# Designing an antibody Fv against a heavy metal transport/detoxification protein

The target is a heavy metal transport/detoxification protein from Pseudomonadota.

Target sequence: MEKTYKVEGMTCGGCAQSVEKAIKGIAPAATVKVDLENKQVTVTGVEDDTLVAQAVEGAGFDYEGLVSP

Starting antibody, numbered sequentially along each chain: VH: QITLKESGPTLVKPTQTLTLTCSFSGFSPNILILNDGWIRQPPGKALEWLALIYLNDNKAHTTSLKTRLTISKDTSKNQVVLTMTNMDPVDTATYYCARKVFSYSPSGRGVYIWGQGTTVTVSS VL: ELVLTQPPSVSAAPGQKVTISCSGSSSDFASYDVSWYQQLPGTAPKLLIYDNNKRASGIPDRFSGSKSGTSATLGITGLQTGDEADYYCGTRDDSTRLRVFGGGTELTVL

A model of the two together, with the target as the first chain:
């Protein structure tokens, strides 16, 4: 299942790699796509939103929840 | 429910270092703890974020006070500590700690739970 | 650095309606979500509105929020004397990675 989250504080390409690495650390099979322009992270293969929240905040960024379609 | 309490001196002299401690107590199931921070409010003035500390120990500090502020966690005591050096009378304020929590909800967002605040006066 | 500007005070009679504005100094404000806080005398701030227009848990529907471009608005209808407080808007400031608050608006219910 694909989910998109609002994530604040990602200001560079290195930030995208940090978020991706943090999420794949908890779910190695996950697919992660970072949209720096819209401050969004799209994740496939993680059903538990709390794991994404912990990974994002642990990487030093602000988890702001699911983006409404 | 989670409760936050600020502790530390209420009166300091100019040039001294202020150390404030935020203690967390209570329990709330179905919440996620995301980060912790400190805010101050000078008498009759606006709120000002001072610093944040994230789960991975990354930190953010307000630019004007960056060299004077240290924020840290003491996980063994379940506490967050703010240190502010070289205090000046203009730093007189109520200081709040806050914890960002996320309740499990399809459309929920992180919110800060605030402590009651502690008033610190900086005077000769 | 983002500055949020609010009127210093507003007033109205019980039962009336007020609005409180919040304007951002830069175009970055348009892309960030605004929160609104109520601070009763002697207490810590309480979240009223998040994500521009969503009420926090337990907040009555006479509190509302909206945002258009670089301006956000808090609306309060059916004013009660218990609504006398300071009201703050807030949002993220990317330059510090902290949140920034407006200067606050003192609401008096006459």
């Amino acid at each position: 299942m694909e989910k998109t989250y609002k994530v604040e504080g990602m200001t560079c390409g290195g930030c995208a790699q940090s978020v991706e690495k943090a999420i794949k650390g908890i779910a190695p099979a996950a697919t992660v796509k970072v949209d720096l322009e819209n401050k969004q992270v799209t994740v496939t293969g993680v059903e538990d939103d709390t794991l994404v929240a912990q990974a994002v905040e642990g990487a030093g960024f602000d988890y702001e929840g699911l983006v409404s379609p | 429910q989670i409760t936050l309490k600020e502790s530390g001196p209420t009166l300091v002299k100019p040039t001294q270092t202020l150390t404030l401690t935020c203690s967390f107590s209570g329990f709330s199931p179905n919440i996620l703890i995301l980060n912790d921070g400190w805010i101050r409010q000078p008498p009759g003035k606006a709120l000002e974020w001072l610093a944040l500390i994230y789960l991975n120990d990354n930190k953010a500090h307000t630019t004007s006070l960056k060299t004077r502020l240290t924020i840290s966690k003491d996980t063994s005591k379940n506490q967050v500590v703010l240190t502010m050096t070289n205090m000046d009378p203009v730093d007189t304020a109520t200081y709040y700690c806050a914890r960002k929590v996320f309740s499990y909800s399809p459309s929920g967002r992180g919110v800060y739970i605030w402590g009651q605040g502690t008033t610190v006066t900086v005077s000769s | 650095e983002l500055v949020l500007t609010q009127p210093p005070s507003v007033s109205a009679a019980p039962g009336q309606k007020v609005t409180i504005s919040c304007s951002g100094s830069s175009s970055d404000f348009a892309s960030y979500d605004v929160s609104w806080y109520q601070q009763l005398p002697g207490t810590a701030p309480k979240l009223l509105i998040y994500d521009n227009n969503k009420r926090a848990s337990g907040i009555p529907d006479r509190f509302s929020g909206s945002k258009s471009g670089t301006s956000a608005t808090l609306g309060i209808t059916g004013l009660q004397t218990g609504d006398e407080a300071d009201y703050y808007c807030g949002t993220r400031d990317d330059s510090t990675r902290l949140r920034v608050f407006g200067g606050g608006t003192e609401l008096t219910v006459l």

All structures and binding outcomes here are computed predictions, not measurements.

## 1. Heavy-chain Y54→E, light-chain R92→T

With the starting antibody as our template, is predicted binding better after these mutations, or not? It is far worse.

Heavy-chain Y54 lies against target G60 and F61 and hydrogen-bonds to D62. Light-chain R92 meets target E8 and forms a salt bridge with D62. The variant cannot be placed reliably, plausibly because that aspartate loses these partners and faces a new negative charge.

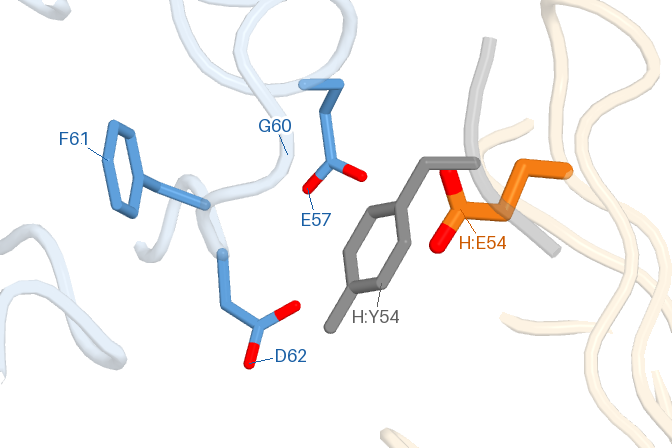
Heavy-chain Y54→E, with the old side chain gray, the new one orange, and target E57, G60, F61 and D62 blue. These views use one predicted model apiece and draw its polar contacts as dashes; only those that persist from model to model count as bonds in the text.

## 2. Heavy-chain K100→I, light-chain Y32→E

Does this pair hurt predicted binding? Yes, severely.

Heavy-chain K100 forms salt bridges with target E57 and E64 and hydrogen-bonds to the Y63 backbone, while light-chain Y32 only grazes target K39. No dependable binding geometry emerges. Isoleucine cannot make lysine's polar bonds, a likely cause, though the added glutamate may contribute.

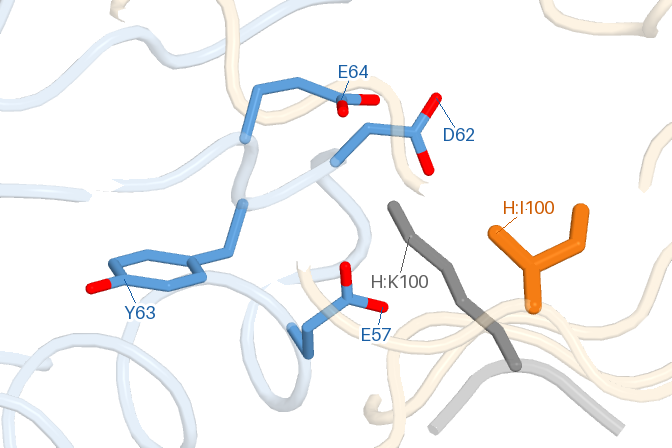
Heavy-chain K100→I, overlaid on the template's pose beside target E57, D62, Y63 and E64.

## 3. Heavy-chain K100→N and Y104→S

Is this design predicted to strengthen or weaken binding? To weaken it greatly.

Asparagine is polar, but too short and uncharged to replace lysine's salt bridges. Serine removes the ring that heavy-chain Y104 rests on target T50. The new contacts are uncertain, but polarity alone may be insufficient at heavy-chain position 100.

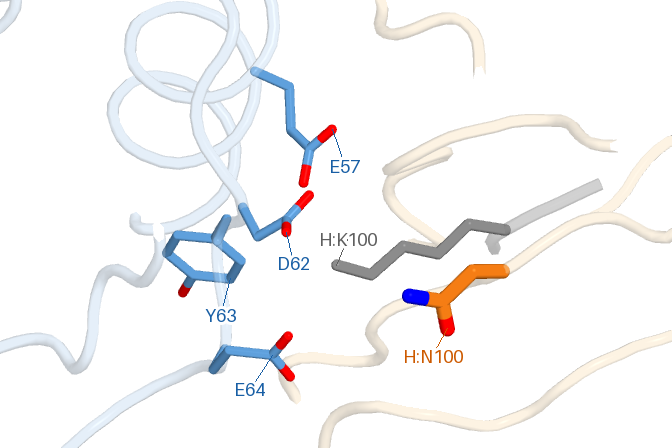
Heavy-chain K100→N, overlaid on the template's pose beside target E57, D62, Y63 and E64.

## 4. Heavy-chain K100→H, light-chain R92→L

Up, down, or flat: where does modelled binding go? Far down.

Histidine is mostly neutral and leucine is nonpolar, so positive charges facing target E57, E64 and D62 disappear together. Again the antibody finds no convincing position, which suggests that this acidic patch needs basic partners.

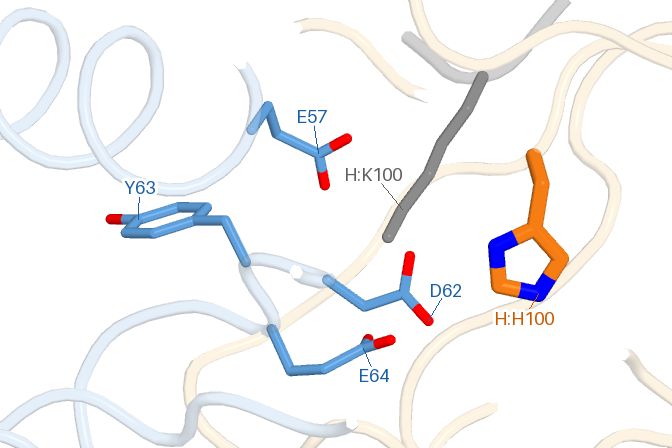
Heavy-chain K100→H, overlaid on the template's pose beside target E57, D62, Y63 and E64.

## 5. Heavy-chain R109→E, light-chain R92→D

Does this design gain or lose predicted affinity? It loses a great deal.

Heavy-chain R109 holds target E64 through a salt bridge and a hydrogen bond to its backbone, and light-chain R92 pairs with target D62. Reversing both charges probably turns attraction into repulsion, although the variant's placement is too uncertain to show it.

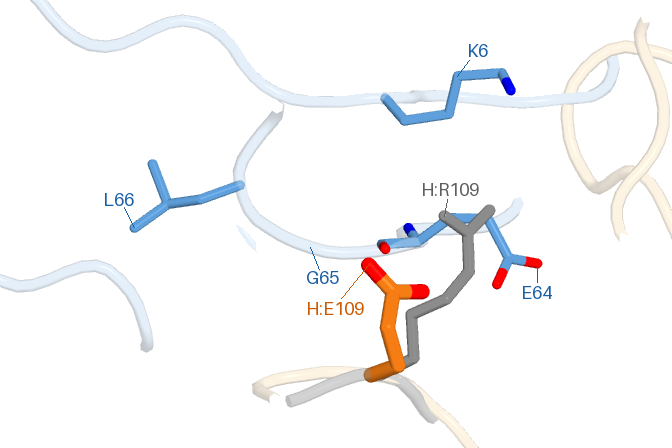
Heavy-chain R109→E, overlaid on the template's pose beside target K6, E64, G65 and L66.

## 6. Heavy-chain L55→H and F102→L

What do these mutations do to computed affinity? They raise it, and this design becomes the template.

Heavy-chain L55 leans on target E57, whereas histidine meets target Q54 and hydrogen-bonds to its backbone, which a leucine side chain cannot do. Heavy-chain L102 keeps target Y63 but gives up G65. Light-chain S31 and R97 also gain contacts with target K39 and G60, respectively. Either mutation could be responsible.

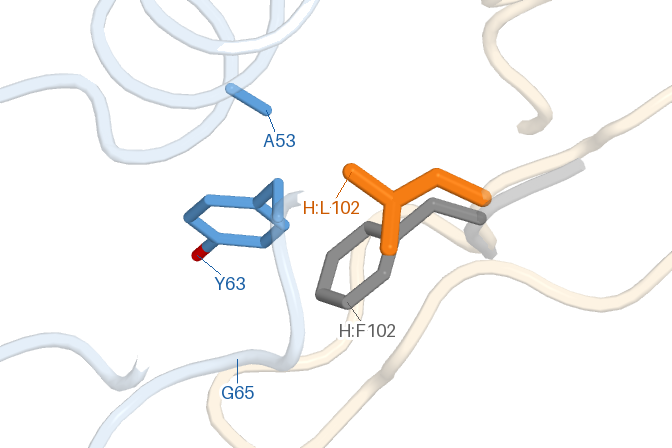
Heavy-chain F102→L beside target A53, Y63 and G65.

## 7. Heavy-chain L32→Q and L102→W

Is binding expected to be better now, or not? It is much worse.

Heavy-chain L32 contacts target T50 and Q54, and glutamine retains only T50. Tryptophan extends beyond target Y63 to D49 and G65, while heavy-chain Y104 trades its packing against target T50 for a hydrogen bond. Wider contact need not mean better fit: the bulk may disturb neighbours, or the lost nonpolar surface of heavy-chain L32 may matter.

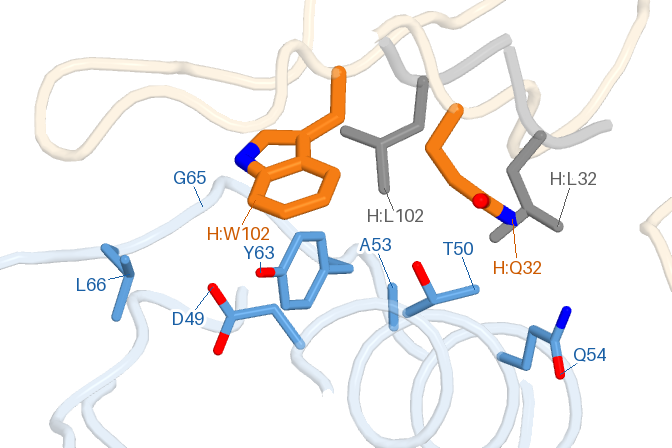
Heavy-chain L102→W and L32→Q beside target D49, T50, Q54, Y63 and G65.

## 8. Heavy-chain L34→S and N56→R

Do these changes hurt modelled binding? Yes, badly.

Heavy-chain L34 covers A53 and E57 on the target helix, where the small serine makes no lasting contact. Heavy-chain N56 hydrogen-bonds to the backbone of target G58, which arginine merely brushes, and heavy-chain N58 loses its bond there too. Positive charge apparently does not help just anywhere.

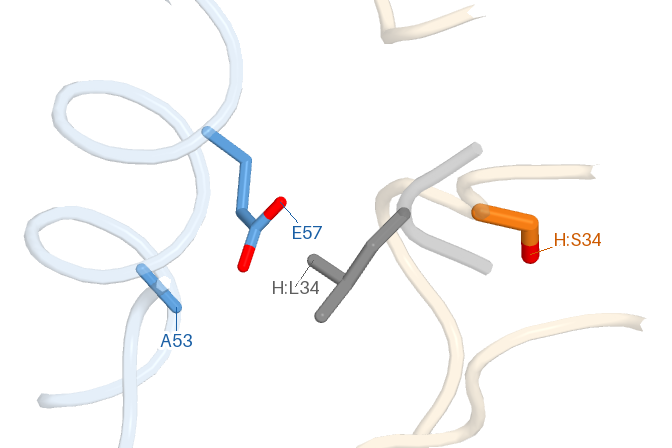
Heavy-chain L34→S beside target A53 and E57.

## 9. Heavy-chain G110→L, light-chain R92→L

Should we expect stronger or weaker binding? The prediction is far weaker.

Heavy-chain G110 hardly reaches target Y63, while leucine settles against Y63 and E64. Light-chain L92 touches target E8 but loses arginine's salt bridge to D62 and hydrogen bond to the G60 backbone. Light-chain R99 replaces heavy-chain R109 in pairing with target E64. The added packing seemingly cannot repay the polar losses.

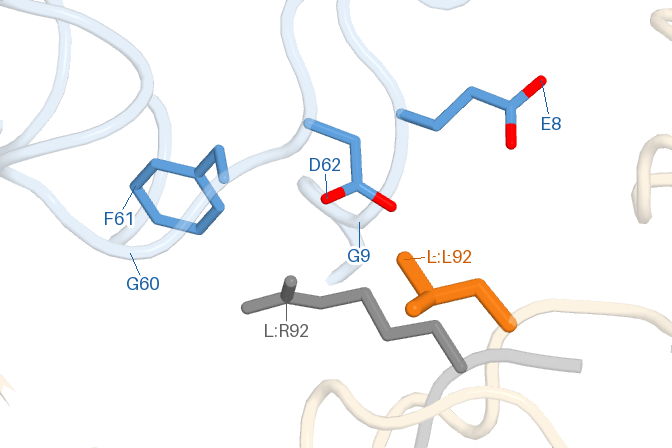
Light-chain R92→L beside target E8, G9, G60 and D62.

## 10. Heavy-chain L32→Y and L34→I

Is predicted binding up, down, or flat? Down.

Tyrosine keeps target T50 but loses Q54, and isoleucine preserves the contacts with target A53 and E57. Elsewhere, contacts are both gained and lost, so they give no clear explanation. Leucine's shape may simply suit this helix better.

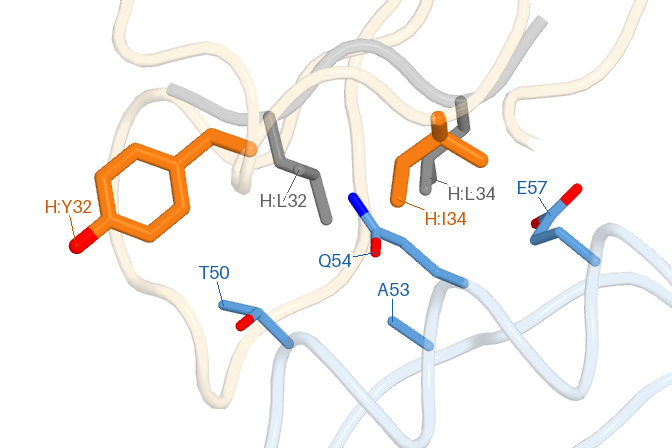
Heavy-chain L34→I and L32→Y beside target T50, A53, Q54 and E57.

## 11. Heavy-chain Y104→R, light-chain Y32→L

Is computed affinity gained or lost? Gained, and both mutations enter the template.

Arginine rests on target T50 as tyrosine did, while light-chain L32 gives up tyrosine's contact with target T11 and only skims K39. Heavy-chain H55, L102 and S107 pick up target G58, T50 and D49, respectively. Arginine may suit the acidic surroundings, but it shows no salt bridge, and neither mutation is tested alone.

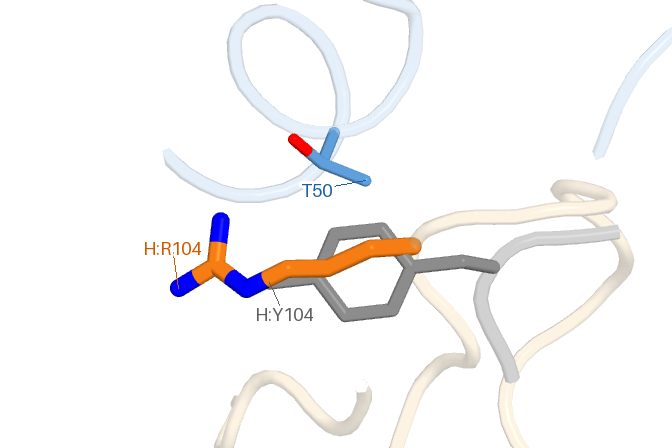
Heavy-chain Y104→R beside target T50.

## 12. Heavy-chain L34→K, light-chain D94→Y

What happens to predicted affinity with this pair? It falls.

Heavy-chain L34 sits against target A53, Q54 and E57, but lysine holds none of them steadily, despite the nearby acid. Light-chain Y94 keeps target T11 and adds G9. As in design 8, losing leucine's nonpolar contact with the helix is a plausible cost.

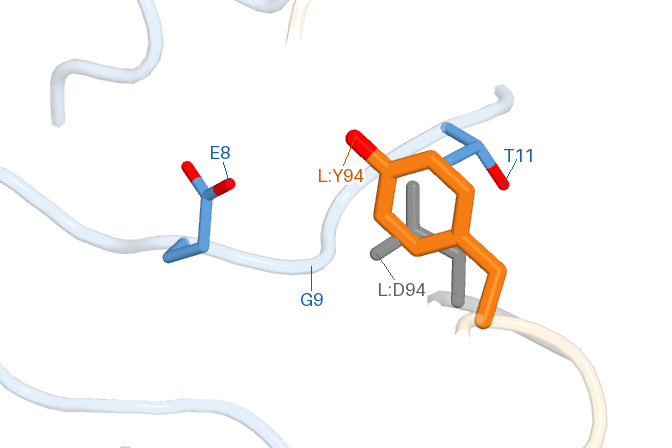
Light-chain D94→Y beside target E8, G9 and T11.

## 13. Heavy-chain N35→F and R104→K

Is modelled binding better after these mutations, or not? It is far worse.

Heavy-chain N35 hydrogen-bonds to target E57, which phenylalanine scarcely reaches. Lysine keeps arginine's charge and its contact with target T50. Heavy-chain Y54 and H55 also lose contacts. Suspicion falls on the nonpolar ring beside an acid, though the lysine cannot be cleared.

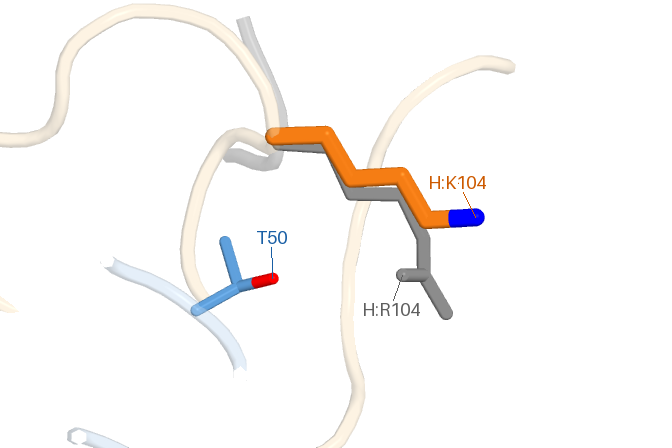
Heavy-chain R104→K beside target T50.

## 14. Heavy-chain S103→E and S107→P

Does this pair hurt predicted binding? No, it is essentially unchanged, and the template stays.

Heavy-chain S103 only grazes target T50, and glutamate finds no stable partner. Proline loosens the contact of heavy-chain S107 with target D49. These serines probably contribute little.

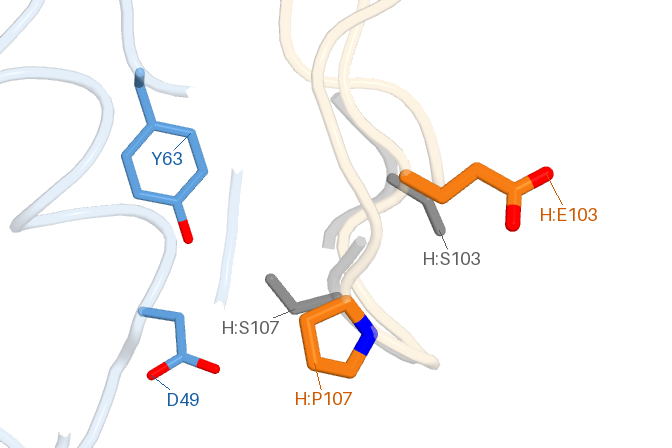
Heavy-chain S107→P and S103→E beside target D49 and Y63.

## 15. Heavy-chain N35→K, light-chain D94→S

Is this design predicted to strengthen or weaken binding? To strengthen it, so both mutations are kept.

Heavy-chain K35 replaces a hydrogen bond to target E57 with salt bridges to E57 and D62. Light-chain D94 rests against target T11, whereas serine only brushes G9 and T11. The new bridges are an attractive explanation, but removing a negative charge near target E8 may also help.

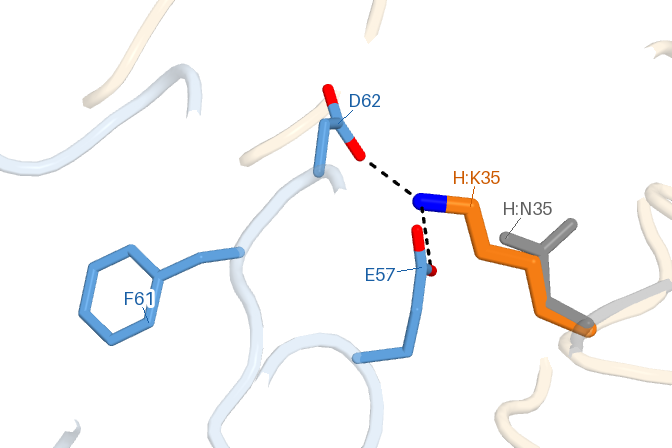
Heavy-chain N35→K beside target E57, F61 and D62.

## What does this target want from a binder?

Design 15 is the best overall, with predicted binding far better than the start. It carries heavy-chain N35→K, L55→H, F102→L and Y104→R, with light-chain Y32→L and D94→S.

Its sequence: VH: QITLKESGPTLVKPTQTLTLTCSFSGFSPNILILKDGWIRQPPGKALEWLALIYHNDNKAHTTSLKTRLTISKDTSKNQVVLTMTNMDPVDTATYYCARKVLSRSPSGRGVYIWGQGTTVTVSS VL: ELVLTQPPSVSAAPGQKVTISCSGSSSDFASLDVSWYQQLPGTAPKLLIYDNNKRASGIPDRFSGSKSGTSATLGITGLQTGDEADYYCGTRDSSTRLRVFGGGTELTVL

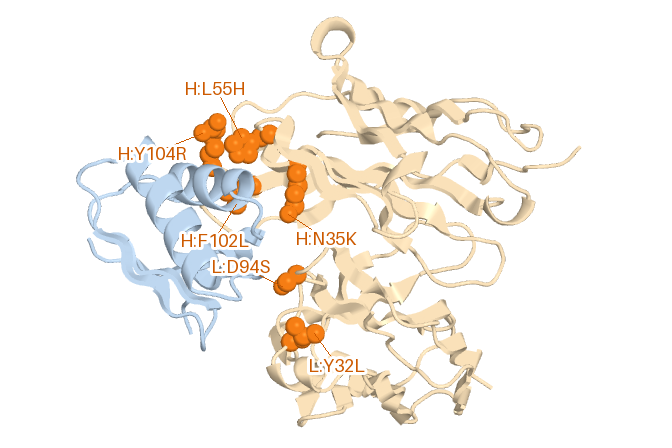
The whole final complex, with the target pale blue, the antibody pale orange, and side chains that differ from the start as orange spheres.

The predictions favor long, positively charged side chains facing target E8, E57, D62 and E64, supplied here by heavy-chain K35, K100 and R109 and light-chain R92 and R99. Light-chain D33 answers the basic target residues K6 and K39.

They also favor leucines at heavy-chain positions 32, 34 and 102, against the target helix and Y63. Heavy-chain H55, N56 and N58 provide hydrogen bonds to the target backbone around Q54 and G58, and the ring of heavy-chain Y54 covers target E57 and G60.

Because the mutations come in pairs, these single-position preferences remain inferences. Still, the predictions argue against neutralizing or reversing the central positive charges, putting polar residues or large rings in place of those leucines, and facing target E57 with a nonpolar ring at heavy-chain position 35.